Student: The target is a bacterial hydrogenase maturation protease, with this sequence: MRQLVIGWGNPLAGDDGIGPRAADIISNRVPADVSVLAGSYSGLRLVESMRGYDRVIIADIRIDEADTTLRTDVIHPHELEAPTRCLRHDGSLVEFLRVFRVLNDLELPTEVVLVTAPVPAPSDWRDGLSTAGERAAQRLADAVVHQLEVTAVV

The starting minibinder is: DRERILRIMEDFLEVVAERARENPDVAYELRRLIRLLRKLKRIYADNPDSDDDEIKRTLRGIVRMFDDALGGGADREIVDEFFDRLDR

In silico complex, binder last:
């Protein structure tokens, strides 16, 4: 099984860098056959990064002041029936996965796992991660490594 | 009317190809757009039971992937004309 981890976010934009920071932590803790990428990919480039992998795990944030738990959401690109929105921004990931499903792109992964850490709405700009942001990156990295290990038992 | 939709798609492909020849700075992206549009056209042509609404929705998704390459005012009119024709 070929697995890819994507730390999704902008490392130059404060706590929007939590995903990329988690990817850096993960890259030190995974076997060489697990690929790890980080960046603020969007649209076509994000979907193209996934091609050739069986399973993709995305480490990201979500704006959520009420639910402080990490969330895991699973997308099955080959089983999408209708447009759905399940990510931050305008939901372009699901839309573009659906486009490539219609195009019968057999290089798409069978599973995309989104692991999201909650952050409050930012009130002030920060240079680098906040203390809470660094803790969130550690929690997110632990959850992603766990997801990788659950699949490796099979 | 499958034949009508296929002709409209072919007309749009020609317009995008001409724009790619005239605009070197976006030509790479427009050729990628053309490749995806041709693939969808072939799938649609080869599958007589295809859902026309799904095909039109997929066309909008493909065009949206290339919004940066199709960002100018004249390009918006070309895209709008294409979808107006598809809808009647």
């Amino acid at each position: 099984m070929r697995q890819l981890v994507i730390g999704w976010g902008n490392p130059l934009a404060g706590d929007d860098g939590i995903g990329p920071r988690a990817a850096d932590i993960i890259s030190n803790r995974v076997p060489a056959d697990v690929s790890v990428l980080a960046g603020s990919y969007s649209g076509l480039r994000l979907v193209e990064s996934m091609r050739g992998y069986d399973r993709v795990i995305i480490a990201d944030i979500r704006i959520d002041e009420a639910d402080t738990t990490l969330r895991t959401d699973v997308i099955h690109p080959h089983e999408l029936e209708a447009p759905t929105r399940c990510l931050r921004h305008d939901g372009s990931l699901v839309e573009f996965l659906r486009v490539f499903r219609v195009l019968n792109d057999l290089e798409l992964p069978t599973e995309v796992v989104l692991v999201t850490a909650p952050v409050p709405a930012p009130s002030d700009w920060r240079d680098g991660l906040s203390t809470a942001g660094e803790r969130a990156a550690q929690r997110l990295a632990d959850a992603v490594v766990h997801q990788l290990e659950v699949t490796a038992v099979v | 009317d499958r034949e009508r939709i296929l002709r409209i798609m072919e007309d749009f492909l020609e317009v995008v190809a001409e724009r790619a020849r005239e605009n070197p700075d976006v030509a790479y992206e427009l050729r990628r757009l053309i490749r995806l549009l041709r693939k969808l056209k072939r799938i649609y042509a080869d599958n007589p039971d295809s859902d026309d609404d799904e095909i039109k929705r997929t066309l909008r998704g493909i065009v949206r992937m290339f919004d940066d390459a199709l960002g100018g005012g004249a390009d918006r009119e070309i895209v709008d004309e294409f979808f107006d024709r598809l809808d009647r």

Tutor: All structures and binding changes here are a computer model's predictions, not measurements.

Student: Can you tell me whether R32Y with R64N improves the binder's affinity?

Tutor: No, predicted affinity drops. On binder helix 2, Y32 still rests against target L44 but gives up arginine's salt bridge to E48. On helix 3, N64 loses the bridges to target D90 and E95 and only brushes R88. The pose shifts too. Lost charge pairing may matter, but neither substitution can be blamed alone.

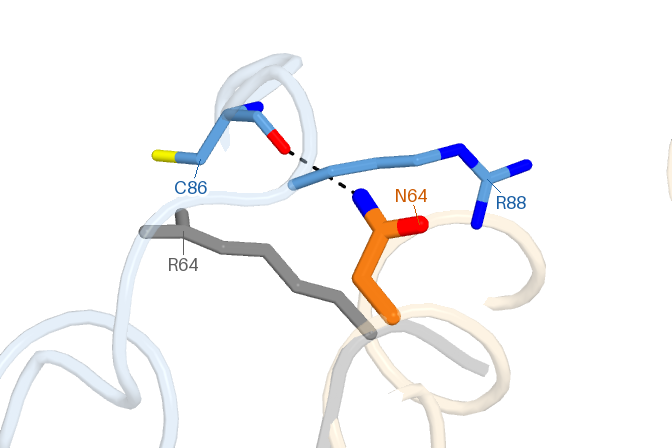
R64N near target C86 and R88, with the old binder laid onto the new pose; in close-ups, old side chains are gray, new ones orange and target residues blue. Dashes in these pictures mark polar contacts in a single prediction; only those that persist from model to model count as bonds in the text.

Student: Any binding penalty from E54L with R64H?

Tutor: Yes, a large predicted penalty. In the baseline, binder E54 on helix 3 lies against target V102, while R64 pairs with D90 and E95. The model cannot place this candidate reliably, so there are no new contacts to explain the drop.

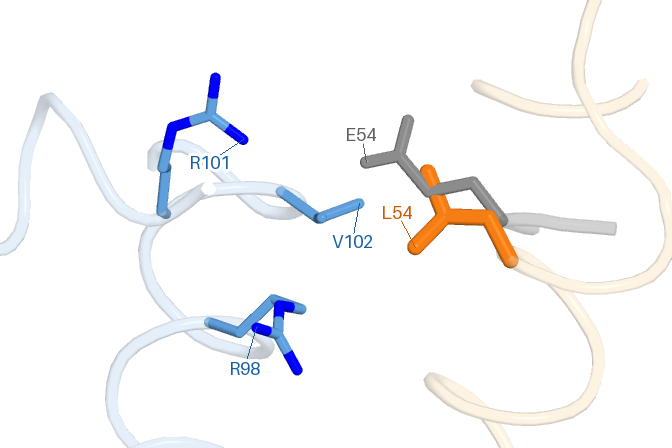
E54L beside target R98, R101 and V102.

Student: Is R57S with M65S something I'd regret ordering?

Tutor: Probably; predicted binding gets much worse, and the pose is uncertain. Both are on helix 3. Binder R57 has no steady contact, but M65 nestles against target F96, V99 and F100. Small, polar serine would cover that hydrophobic patch poorly, making M65S the likelier culprit, though it isn't tested alone.

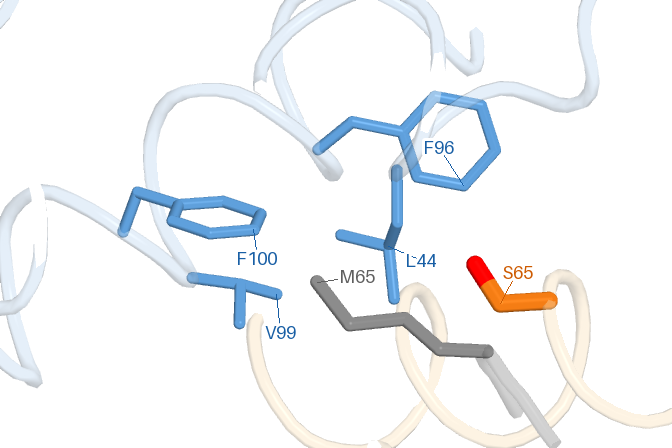
M65S facing target L44, F96, V99 and F100.

Student: Does combining R32G, L40I and R64L improve affinity?

Tutor: No, computed affinity falls. Binder G32 hardly reaches target L44 and loses the E48 bridge. I40 on helix 2 keeps leucine's contact with target L103, while L64 touches E95 but cannot form salt bridges. New hydrogen bonds to target S42 and G43 apparently don't compensate. The starting design remains the baseline.

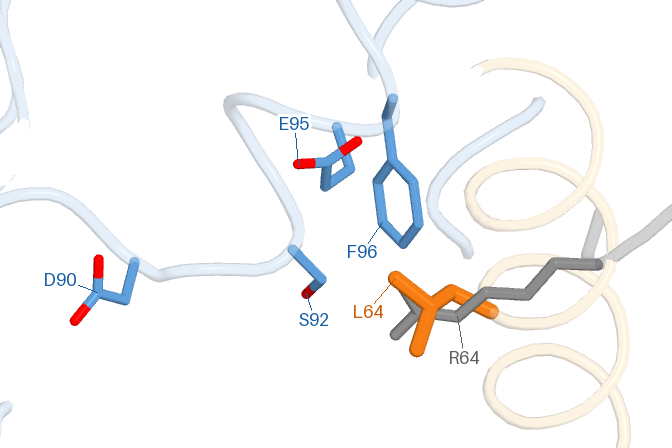
R64L near target D90, E95 and F96.

Student: Any penalty from R32I alone?

Tutor: None; it's a large predicted bonus. Isoleucine gives up the salt bridge but sits against both target L44 and E48. The pose shifts: binder Y28 and E29 engage target R45, and L33 meets L44, although contacts with V102 slip away. I infer that a compact hydrophobic side chain seats helix 2 better here. This becomes the baseline.

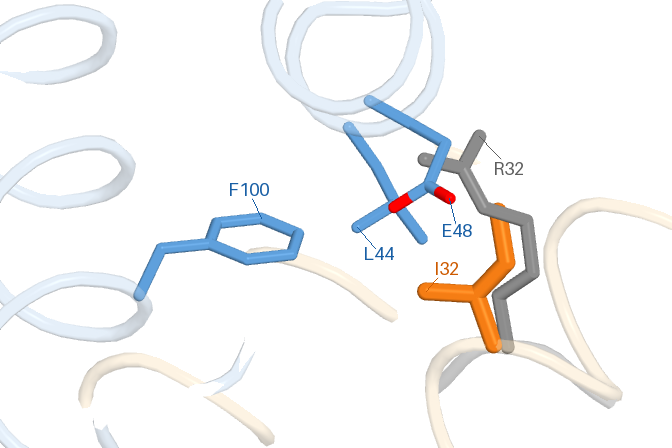
R32I by target L44, E48 and F100, with the old binder laid onto the new pose.

Student: Would I regret ordering Y28R?

Tutor: Not really; predicted binding is about unchanged. Binder Y28, on helix 2, leans on target R45, whereas arginine puts a like charge near it. Binder I62 also loses touch with target V99. The contacts don't explain why this costs so little, and the baseline keeps tyrosine.

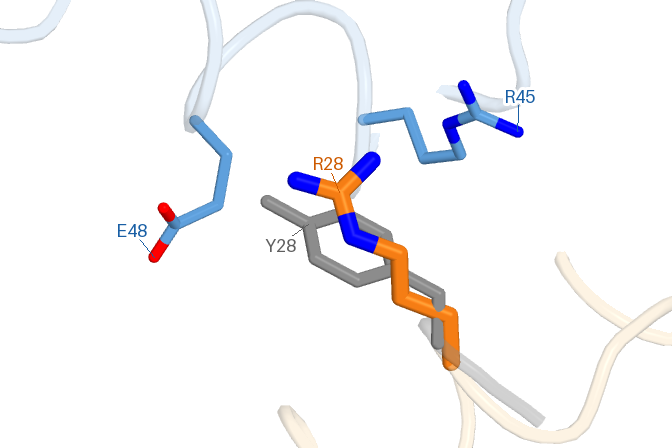
Y28R near target R45 and E48.

Student: Can you tell me whether L40K, R60F and R64K together improve affinity?

Tutor: No, modelled affinity drops sharply. Binder F60 on helix 3 reaches target R88, where arginine only grazed E95. K64 trades the E95 bridge for backbone hydrogen bonds to target L87 and D90, and helix 4 also engages R88. But K40 brings a charge against hydrophobic target L103, and binder K39 loses its packing there. That may outweigh the gains, though the substitutions aren't separated.

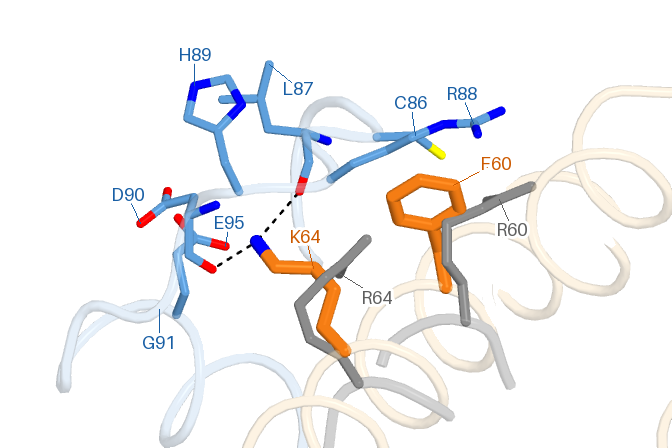
R64K and R60F along target C86 to G91 and E95.

Student: Is there a binding penalty from K39L?

Tutor: Yes, a heavy one in the model. Binder K39, on helix 2, lies along target L103 and hydrogen-bonds to the backbone of N104. Leucine offers a nonpolar surface but no side-chain hydrogen bond. No reliable pose emerges, so I can only infer that lysine's reach and polar tip matter.

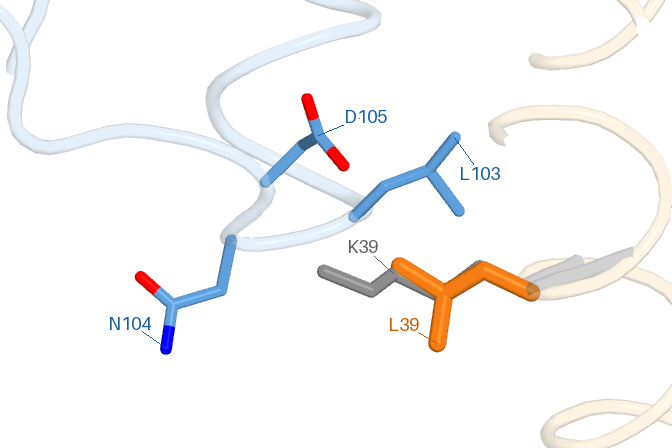
K39L near target L103, N104 and D105, with the variant laid onto the earlier design's pose.

Student: Is R35E with E54L an order I'd regret?

Tutor: Probably; it's expected to bind far worse. Binder R35, on helix 2, bridges target E48 and D105, despite R51 nearby. Glutamate makes no lasting contact, plausibly because those acids repel it. L54 gains target V102 but gives up the bridge E54 makes to R98 in this baseline, so either loss could contribute.

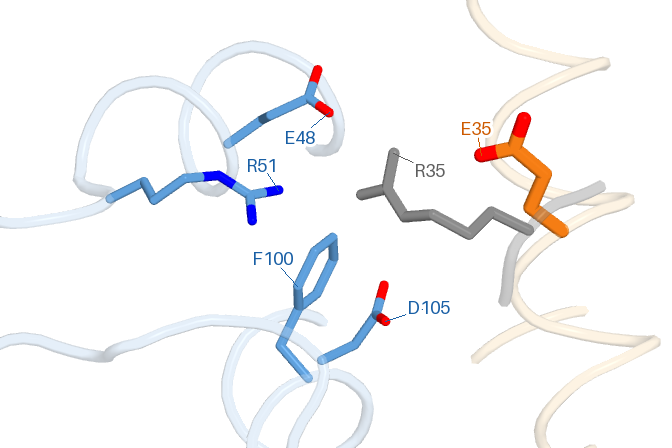
R35E among target E48, R51, F100 and D105.

Student: Does R57K improve affinity?

Tutor: No, predicted affinity is steady. Binder K57 adds some packing against target R98 but keeps a positive charge close to it, as arginine does. The chemistry changes little, and the baseline stays.

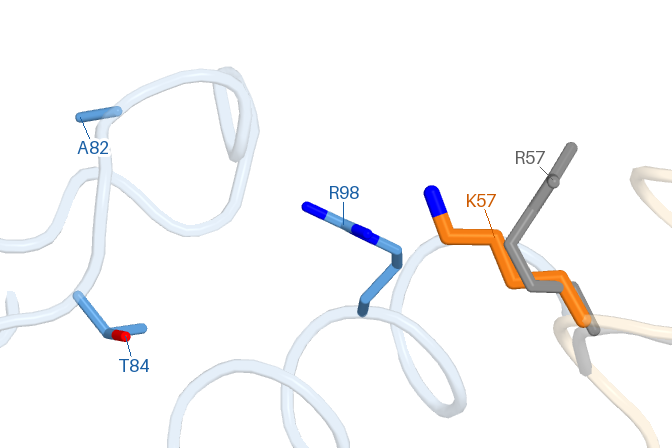
R57K near target A82, T84 and R98.

Student: Any penalty from E29T, I32V and G61F together?

Tutor: Yes, a large computed penalty, with no trustworthy pose. Threonine cannot keep binder E29's salt bridge to target R45, and valine offers L44 less surface than I32 does. On helix 3, G61 passes close to target E95, F96 and V99, where phenylalanine might not fit. Any of these could be responsible.

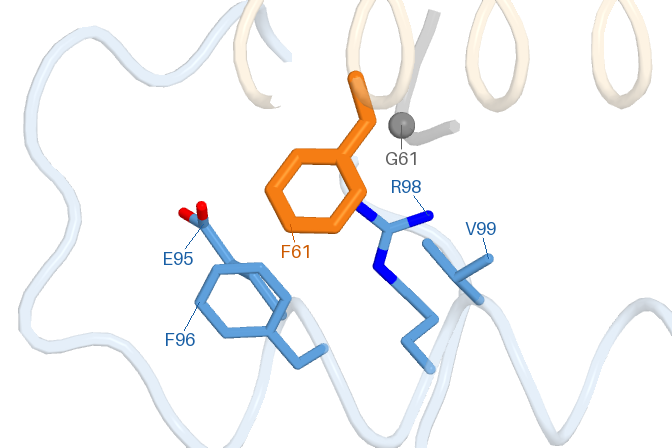
G61F facing target E95, F96, R98 and V99.

Student: Would I regret ordering E29D with I43M and D87N?

Tutor: No, predicted binding improves. The shorter binder D29 gives up contact with target L44, but keeps the R45 bridge and adds a hydrogen bond to S42. M43, on helix 2, skims target V102 as well as L103, and position 87 on helix 4 has no steady contact either way. Binder K39 also gains target D105. The new hydrogen bond may help, but all three substitutions share the credit and enter the baseline.

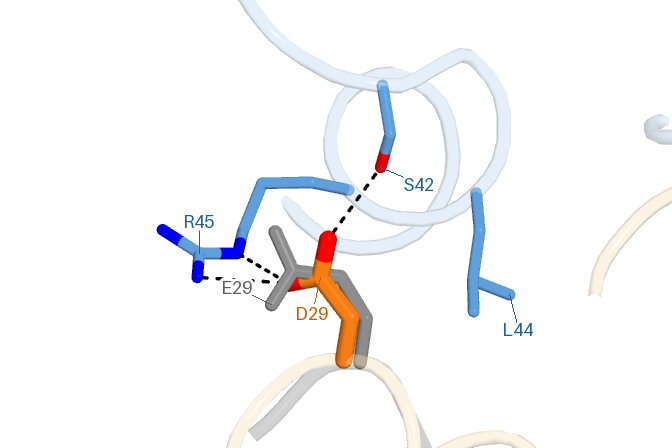
E29D beside target S42, L44 and R45.

Student: Can you tell me whether I62S improves affinity?

Tutor: No, it drops steeply in the prediction. Binder I62, on helix 3, rests on target V99. Serine loses that contact, and the binder adopts a different pose with S62 just grazing target L87. Isoleucine's hydrophobic bulk probably helps hold the helix in place.

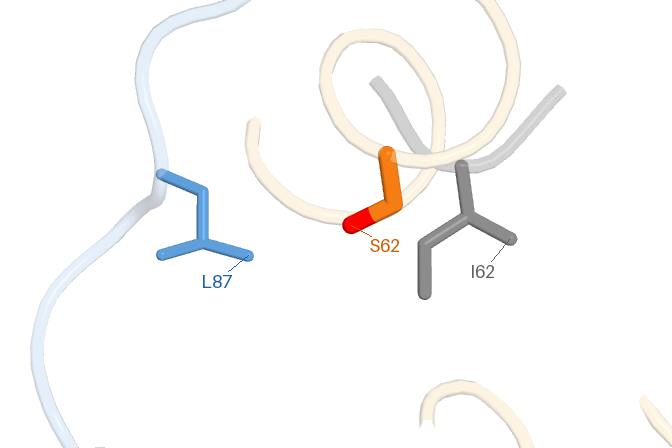
I62S near target L87, with the old binder laid onto the new pose.

Student: Is there a penalty from E54L, R64H and L86V?

Tutor: None predicted, and no bonus either. Binder E54 has no steady contact in this baseline, while L54 reaches target V102. H64 replaces the E95 salt bridge with a hydrogen bond and touches F96. Position 86 on helix 4 stays out of contact, and binder K39 loses its packing on target L103. E54L with R64H fares far worse in the starting design, so context seems to matter. The baseline stays.

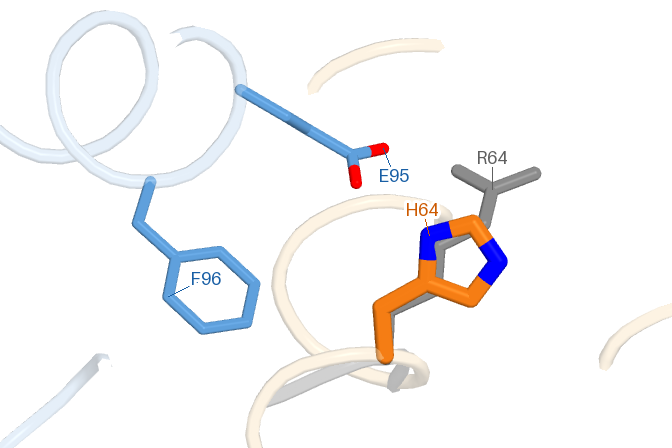
R64H against target E95 and F96.

Student: Is R60I with R64H something I'd regret ordering?

Tutor: No, it improves modelled binding. Binder I60 settles against target C86, where arginine only skimmed E95. H64 hydrogen-bonds to target E95 and the backbone of L87 and R88, while nestling against R88 and D90. Binder R57 now meets target A82, P83 and C86. The pair appears to fit helix 3 more closely to this loop, though neither is tested alone. Both join the baseline.

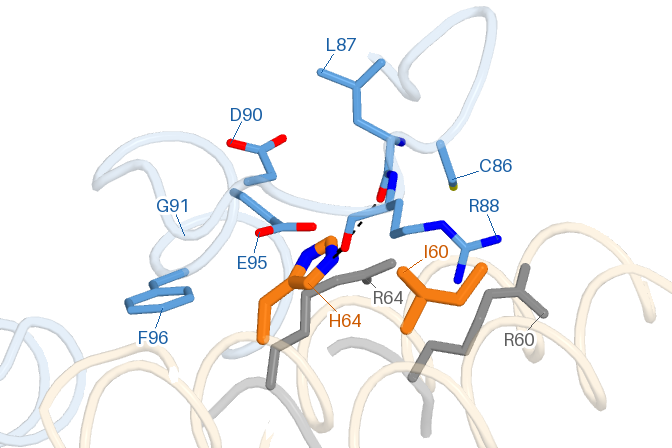
R64H and R60I by target C86, L87, R88, D90 and E95.

Student: Does R35W with M43E and D84N improve affinity?

Tutor: No, predicted affinity falls a long way. Binder W35 touches target D105 but loses the bridges to it and E48. M43 rests on target L103 in this baseline, while charged E43 scarcely reaches it. On helix 4, N84 reduces a salt bridge with target R88 to a hydrogen bond. Binder K39's bond to target N104 also goes. Any of these losses could contribute.

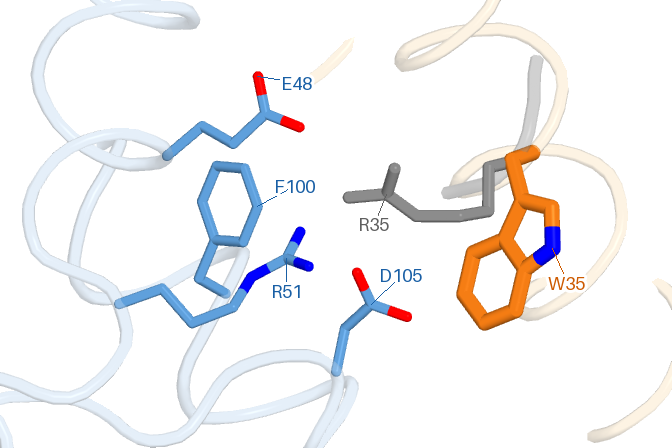
R35W among target E48, R51, F100 and D105.

Student: Which design comes out best overall?

Tutor: The one carrying E29D, R32I, I43M, R60I, R64H and D87N. It is predicted to bind far better than the start, with a confidently modelled interface.

Its sequence is: DRERILRIMEDFLEVVAERARENPDVAYDLRILIRLLRKLKRMYADNPDSDDDEIKRTLIGIVHMFDDALGGGADREIVDEFFDRLNR

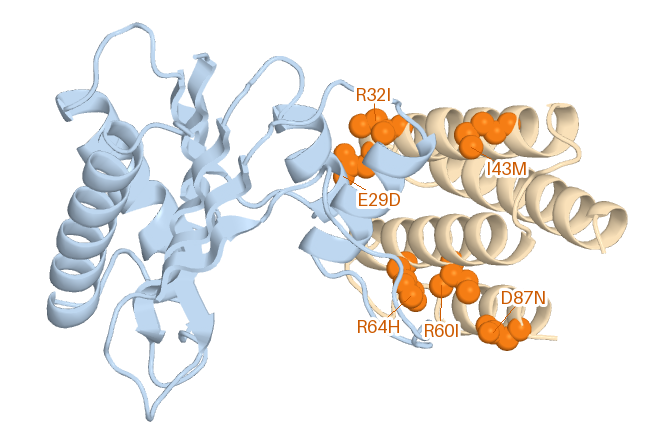
The final complex, with the target pale blue, the binder pale orange and side chains that differ from the start as orange spheres.

Student: What does this target want from a binder?

Tutor: The predictions favor hydrophobic cover for target L44, F96, V99, F100 and L103, supplied by binder I32, L33, L36, L40, M43 and M65, with I62 kept hydrophobic too. Around that, they favor an acid at binder 29 for target S42 and R45, arginine at 35 for E48 and D105, and lysine at 39 for the backbone of L103 and N104. At the target loop from C86 to D90, they favor binder I60 paired with H64, while D80 and D84 offer acids to target R88.

They disfavor serine at binder 62 and leucine at 39. Candidates that shrink M65, replace R35, enlarge G61 or put charges at 40 or 43 also fare badly, though that evidence comes only from combined substitutions. Binder 28 and 57 tolerate the single substitutions tried, and the salt bridge at 32 is worth trading for isoleucine's predicted fit.